# A helical minibinder on the surface of the toxin YhaV

The surface that the minibinder covers on its target, the bacterial toxin YhaV, is mainly helical, with strands and loops at its margins. It mixes nonpolar side chains with acidic and basic ones. The binder has 64 residues, arranged as an aspartate-rich tail followed by three helices.

Target sequence: MSVNQPLVINGWNIFVHPLFLNRFEELLTQVEDLRQKYPQDYKKKNATKRLAAIAKLAFEIIPQDPTRSDYRQGTTLGDDYKHWFRAKFFQQYRLFFRYHQESKIIVFAWVNDDDSKRSYNSNTDAYRVFKKILETGHPPDNVIVTNGCFFKAICHSIRP

Starting binder: DDDDDDDDDDDDDRFSFNDGLRSILDRLTSQNFVTAVRALRYARRNGASDQDTFNAFLFALFAQ

The predicted pose of the binder on its target:
Amino acid sequence: MSVNQPLVINGWNIFVHPLFLNRFEELLTQVEDLRQKYPQDYKKKNATKRLAAIAKLAFEIIPQDPTRSDYRQGTTLGDDYKHWFRAKFFQQYRLFFRYHQESKIIVFAWVNDDDSKRSYNSNTDAYRVFKKILETGHPPDNVIVTNGCFFKAICHSIRP
Amino acid sequence: DDDDDDDDDDDDDRFSFNDGLRSILDRLTSQNFVTAVRALRYARRNGASDQDTFNAFLFALFAQ
């Protein structure tokens, strides 16, 4: 039995990229371990708070209005990537997403972790890491659809 | 690649999380979290798409 329905929040169809889902699952595993090790205290731990913040951003705050100017990163990712947005949490973490207004789609693409915290002068900086991911040409741009590209996936899908 | 064209303040996220974050944190400290992780793992084992896998987690986490 399969459920083939989109997740819809405030009229927005919510999609997740494999890069985001992999990070999300890694974080879930960390929280599982913390729950078993510190059953009375893990709510206060950094990983648990990050998971909660990601969930609140993805399921409540961003779907209220993904077009807010607060999400614009300007040219930090480079001039070719202005259509990528991000939400900030806990000072050093960024949740990257894009949206398409006409199709009412939001795609959550990636979130950094403790190995890629925001730092202006580091090769592990969250924006530099995500920019390098984007420069590989896949997966975010190939799996994120516009109207025409999504329907082309029938015959010409380039599944990253 | 030391471009500092970042237009952000790195502060100011402490106000917005109190109300919604408490609710999510309560779910993460409940049996729903165990059930949601199990649902995600089951979807993975059965070859569900990334989207269906993510949705299975969310549905179980916020059930009831």

All structures, and every judgement of whether binding rises, falls or holds, are computed rather than measured. Each trial mutates the current lead, the best binder so far.

## The end of the tail and helix 3

The first trial makes F15Y at the start of helix 1, where binder Phe15 has no lasting contact with the target. Introducing F15Y is predicted to raise binding, and the mutation is kept. Tyr15 is no more engaged, although binder Asp6 gains bonds to target Arg94 and Tyr120, and binder Gly20 to target Lys56. The contacts at position 15 do not explain the gain.

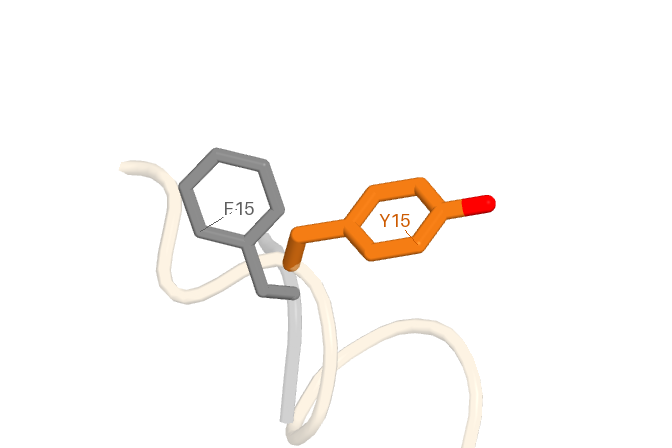
F15Y, with the old side chain gray and the new one orange; target residues, blue in these close-ups, are too distant to appear here. The close-ups each come from a single predicted structure, whose polar contacts are dashed; the text counts only contacts that most of the models share.

Q51T shortens a helix 3 glutamine that rests on target Phe15 and hydrogen-bonds to the backbone of target Ile14 and Val16. Once it is made, the modelled interaction is greatly strengthened, and the variant becomes the current lead. Thr51 retains the contacts with Phe15 and Val16, while helix 2 gains packing against target Leu28 and Arg35. A short, branched side chain may hold this strand with less loss of flexibility.

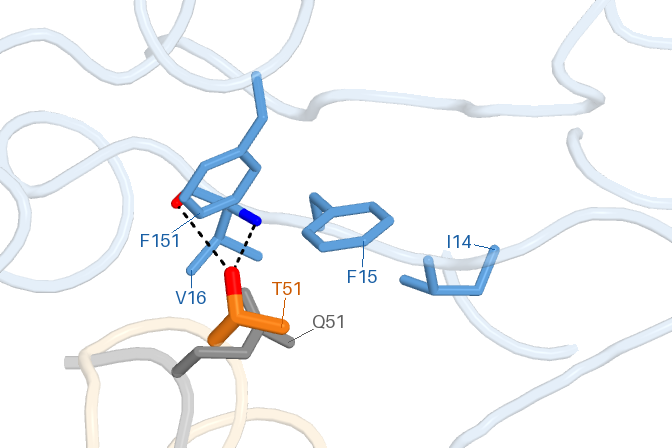
Q51T beside target Ile14, Phe15, Val16 and Phe151.

F57W/L61A alters binder Phe57, which lies against target Phe24 and Leu28, and binder Leu61, which grazes target Ala55. Within the binder, this change sharply decreases predicted affinity and is discarded. Trp57 additionally reaches target Leu51 and Ala55, Ala61 makes no stable contact, and binder Asp26 loses its salt bridge to target Lys43. The larger ring may displace helix 1, though shortening Leu61 could also contribute.

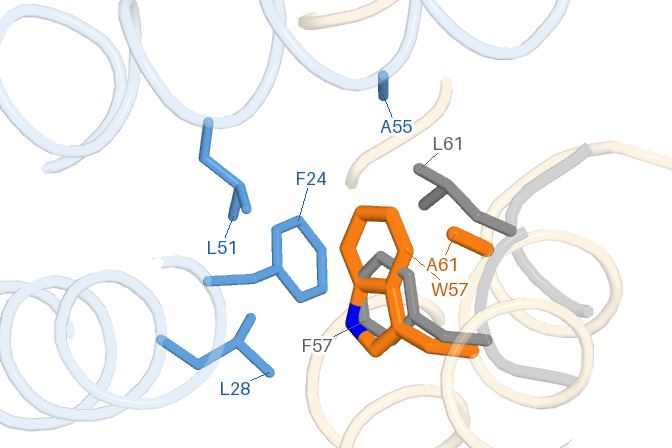
F57W/L61A with target Phe24, Leu28, Leu51 and Ala55.

D5E/T51M changes tail residue Asp5, which brushes target Gln73 and Gly74, and the threonine now bonded to target Val16. When binding is assessed, the variant is predicted to bind far less strongly than the current lead. Glu5 only skims target Tyr120, and Met51 lies against target Phe15 and Val16 without the hydrogen bond. Both glutamine and threonine supply that bond, so its loss is a plausible cause, although the mutations are not tested separately.

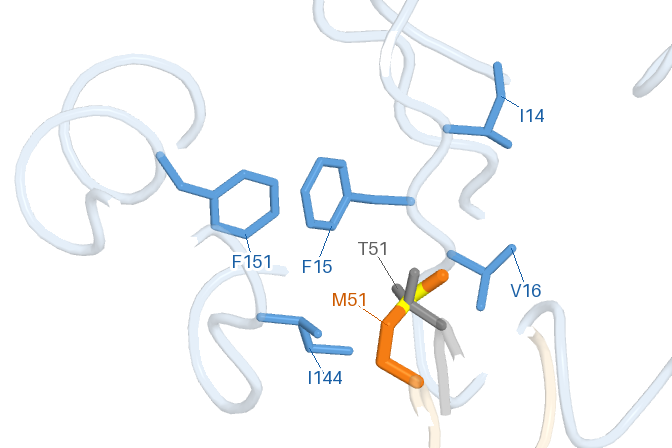
T51M among target Ile14, Phe15, Val16, Ile144 and Phe151.

N55F replaces an asparagine that touches target Leu7 and bonds to the backbone of target Ile14. The computed consequence for complex formation is negligible, so Asn55 stays. Phe55 meets target Leu7, Ile14 and Phe59, but binder Leu58 and Phe62 lose some packing. The added nonpolar contact appears only to repay what is given up.

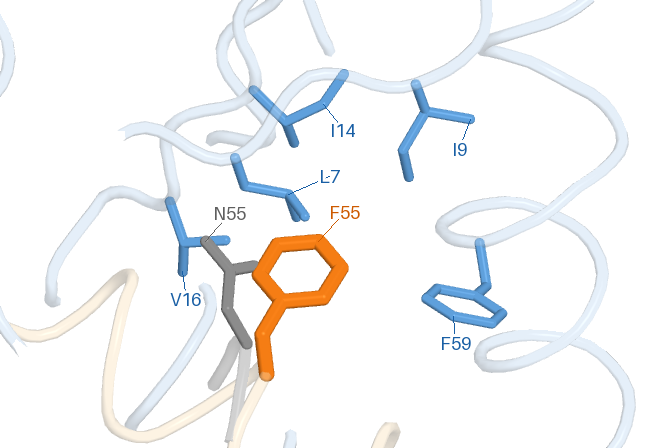
N55F near target Leu7, Ile9, Ile14, Val16 and Phe59.

## Charged side chains and their neighbours

R44D/A56Y reverses the charge of binder Arg44, which rests on target Leu21 and pairs with target Glu25, albeit near target Arg159. It also enlarges binder Ala56, which has no stable contact. The change badly hurts predicted binding, and the variant cannot be placed reliably on the target. Repulsion between Asp44 and target Glu25 is a reasonable guess, but Tyr56 cannot be excluded.

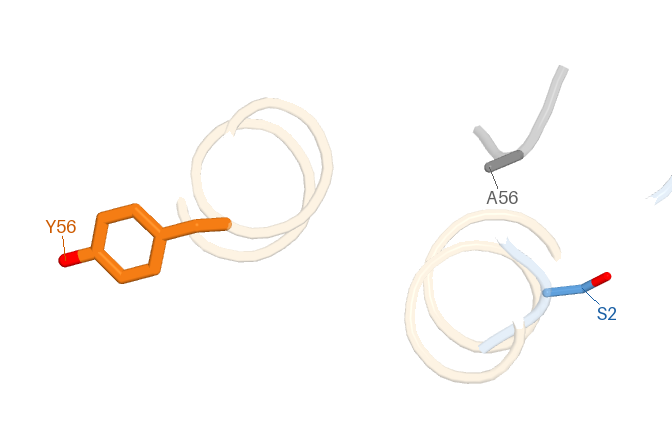
A56Y near target Ser2, with the variant superimposed on the current lead's pose.

In the tail, D2W/D10V replaces Asp2, which pairs with target Lys82, and Asp10, which just reaches target Lys88. Introducing both is expected to leave binding intact, and neither is adopted. Trp2 finds no regular partner, whereas Val10 settles against target Phe90 and Gln91. The new packing may offset the lost salt bridge, or both may matter little.

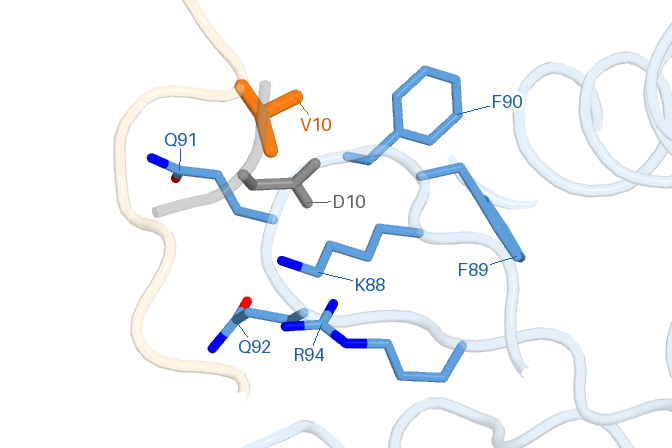
D10V with target Lys88, Phe90, Gln91 and their neighbours.

R41Y removes a helix 2 arginine that forms a salt bridge with target Glu32. Once it is made, the modelled interaction is severely undermined. Tyr41 holds no lasting contact, and helix 1 loses packing on target Lys43, Thr48 and Lys56. A polar link to Glu32 probably helps to seat the binder as a whole.

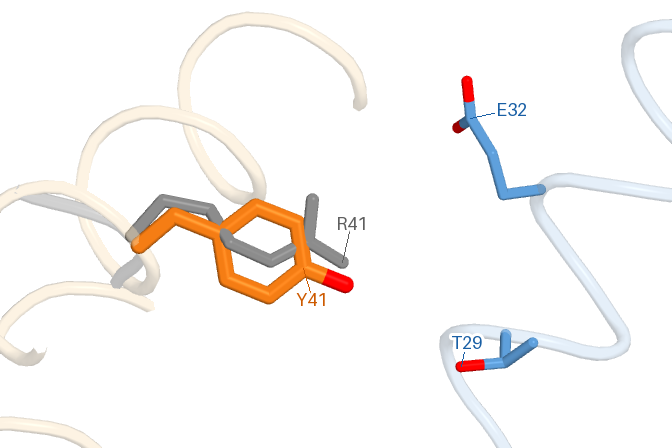
R41Y opposite target Thr29 and Glu32.

D52L/F54I changes binder Asp52, marginally in contact with target Val3 and Asn4, and binder Phe54, which sits among target Val16, Phe20, Leu21, Phe24 and Ala58. The pair does not appreciably alter computed affinity and is set aside. Leu52 remains peripheral, while Ile54 occupies much the same patch, exchanging Phe20 and Ala58 for target Phe59. This site seems to accept a branched hydrophobic residue as well as a ring.

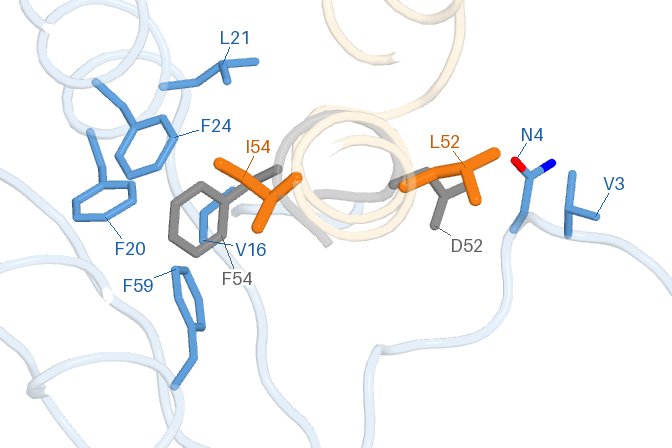
D52L/F54I with target Val3, Asn4, Val16, Phe20, Leu21, Phe24 and Phe59.

D6I/R44W replaces binder Asp6, lightly touching target Thr76, and binder Arg44, the partner of target Leu21 and Glu25. The variant is predicted to bind much less strongly than the current lead, and its position is too uncertain to assign contacts. Both Arg44 replacements thus fare poorly, which suggests that the salt bridge matters, although each comes with another mutation.

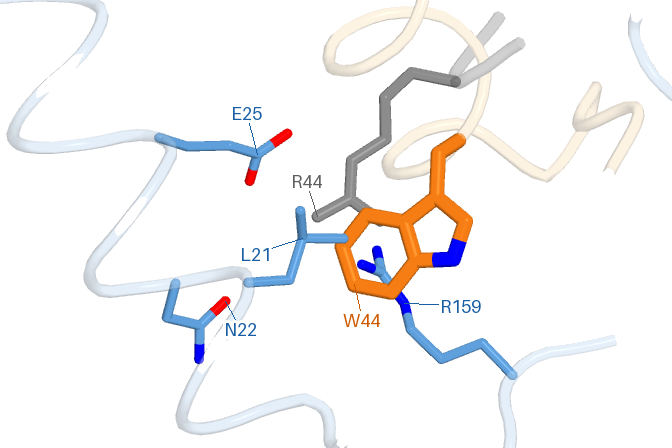
R44W near target Leu21, Asn22, Glu25 and Arg159, with the variant superimposed on the current lead's pose.

## Helix 1 and the start of helix 2

F17L trims a ring that contacts target Ala53, Lys56, Ile61, Phe89 and Phe90. For complex formation, the prediction is no real difference, and Phe17 is retained. Leu17 keeps only the contact with Phe89. The contacts do not explain this tolerance, and an extensively packed residue evidently need not be indispensable.

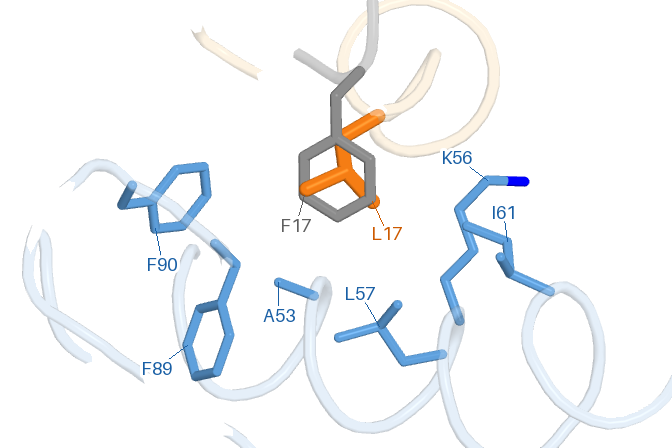
F17L among target Ala53, Lys56, Leu57, Ile61, Phe89 and Phe90.

D5W/L28F enlarges binder Asp5, near target Gln73 and Gly74, and binder Leu28, which touches target Leu51 and Ala52 and bonds through its backbone to target Tyr42. The change hurts predicted binding. Phe28 keeps the same partners, and Trp5 rests on target Tyr120. The contacts reveal no clear cause, and neither mutation can be singled out.

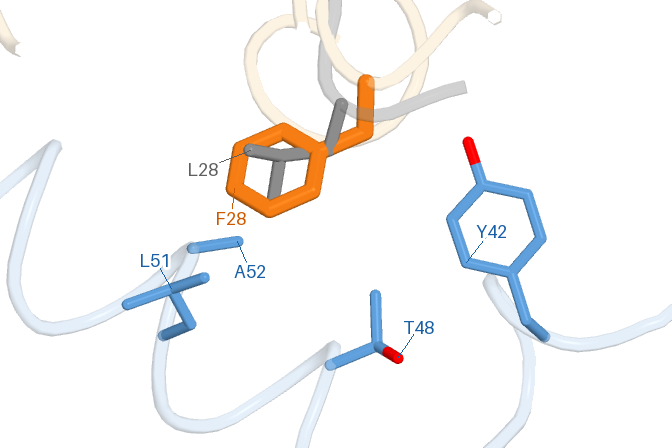
L28F beside target Tyr42, Thr48, Leu51 and Ala52.

V34D puts a charge on helix 2, where valine only grazes target Arg35. Introducing it is expected to lower binding, even though Asp34 forms a salt bridge with that arginine. Such a pair may not repay the cost of stripping water from its charges, and aspartate is generally a poor helix former.

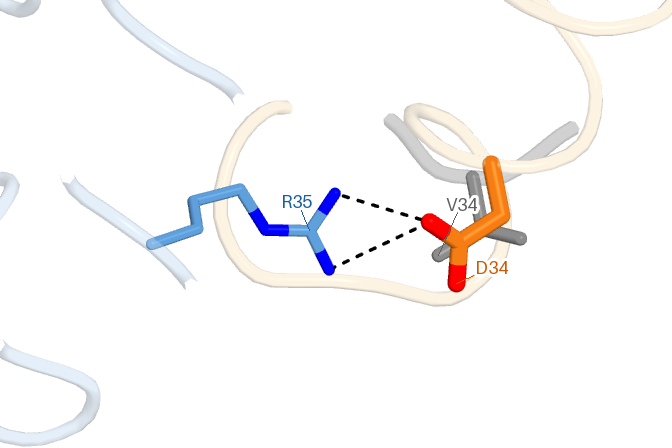
V34D opposite target Arg35.

L25F/A43L alters binder Leu25, set against target Lys43, Thr48 and Ala52, and binder Ala43, which brushes target Val3. Once both are made, the computed interaction is weakened. Phe25 trades Lys43 for target Lys49, Leu43 leans on Val3, and binder Asp26 again loses its salt bridge. Binder Phe17 and Leu21 also shed contacts, so the added bulk may shift helix 1.

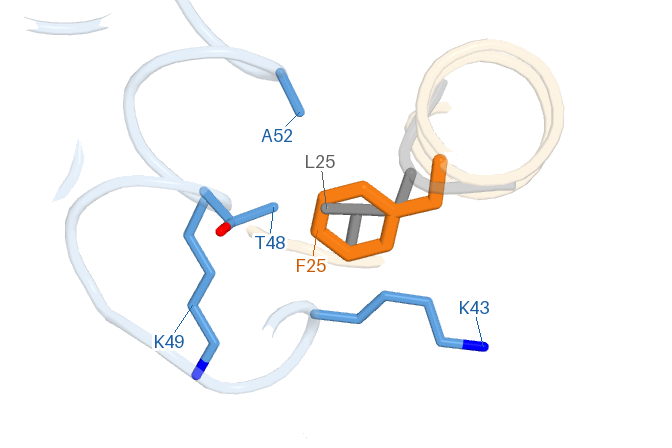
L25F with target Lys43, Thr48, Lys49 and Ala52.

## The central nonpolar patch and its surroundings

L40F/L58M changes binder Leu40, which scarcely reaches target Phe24, Glu25 and Leu28, and binder Leu58, which contacts target Leu7, Ala55 and Phe59. The variant is predicted to bind more strongly than the current lead and takes its place. Phe40 packs against target Leu21, Phe24, Glu25 and Leu28, while Met58 keeps Ala55 and Phe59. Binder Arg41 adds a salt bridge to target Glu25. The ring plausibly fills space left by leucine, but the credit belongs to the pair.

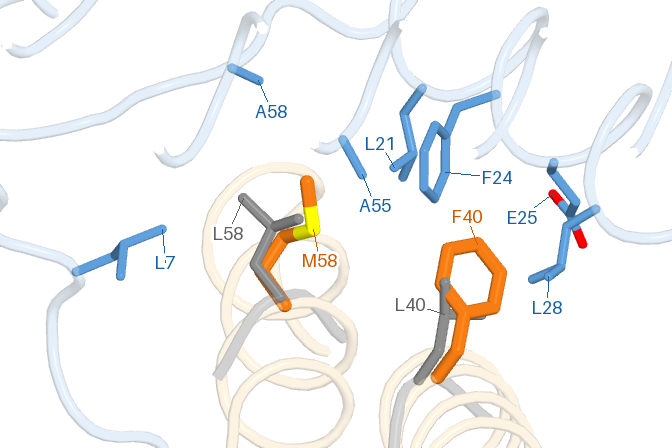
L40F/L58M with target Leu7, Leu21, Phe24, Glu25, Leu28, Ala55 and Ala58.

R41H/D50P replaces binder Arg41, now bonded to target Glu25, Thr29 and Glu32, and binder Asp50, which lies against target Pro18 and Leu21. Modelled complex formation shows neither gain nor loss, and the current lead stands. Pro50 preserves the packing, and His41 hydrogen-bonds to Glu32. Keeping this link may be why histidine is tolerated where tyrosine is not.

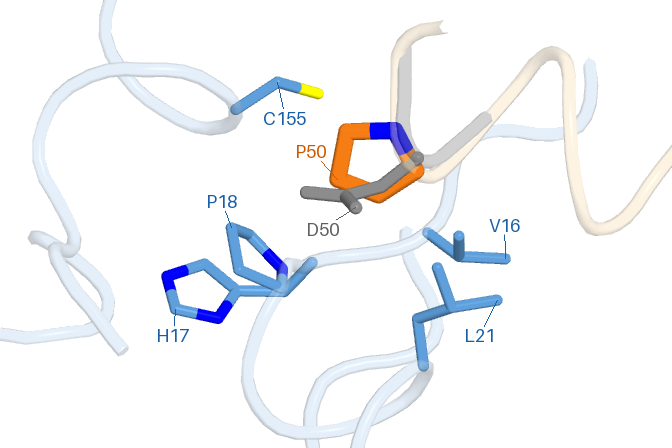
D50P near target Val16, His17, Pro18, Leu21 and Cys155.

D6P removes a tail aspartate that now pairs with target Lys88 and hydrogen-bonds to target Tyr127. The change is neutral for predicted binding and is not kept. Pro6 has no persistent contact. The tail switches partners from one design to another, so its individual bonds probably contribute little.

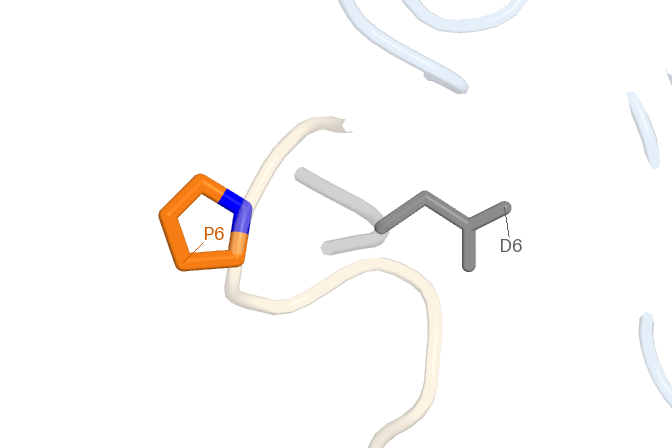
D6P, with the previous binder superimposed on the new pose and no target residue near enough to draw.

## The interface as a whole

The best design carries F15Y/L40F/Q51T/L58M. It is predicted to bind far better than the starting binder, and its interface is modelled with confidence.

Final binder: DDDDDDDDDDDDDRYSFNDGLRSILDRLTSQNFVTAVRAFRYARRNGASDTDTFNAFMFALFAQ

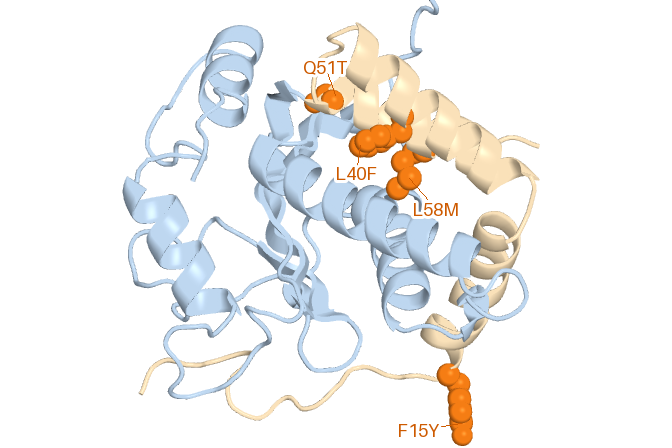
The final complex, with the target pale blue, the binder pale orange and the F15Y/L40F/Q51T/L58M side chains as orange spheres.

The predictions favor a closely fitted nonpolar core. Binder Phe40, Phe54 and Phe57 cover the patch formed by target Leu21, Phe24 and Leu28, and binder Met58 meets target Ala55 and Phe59. The aliphatic residues at binder positions 21, 24, 25 and 28 surround target Ala52. Smaller hydrophobic residues are tolerated at binder positions 17 and 54. Extra bulk appears useful where contact is loose, as at position 40, whereas paired mutations that enlarge the already packed positions 25, 28 or 57 are all disfavored.

Around this core, the predictions favor a short hydrogen-bonding threonine at binder position 51, arginine at 44 facing target Glu25, and a residue at 41 that can bond to target Glu32. Tyrosine is preferred to phenylalanine at binder position 15, for unclear reasons. They argue against removing those polar links or placing aspartate at 34, and show no benefit from any variant that alters the tail.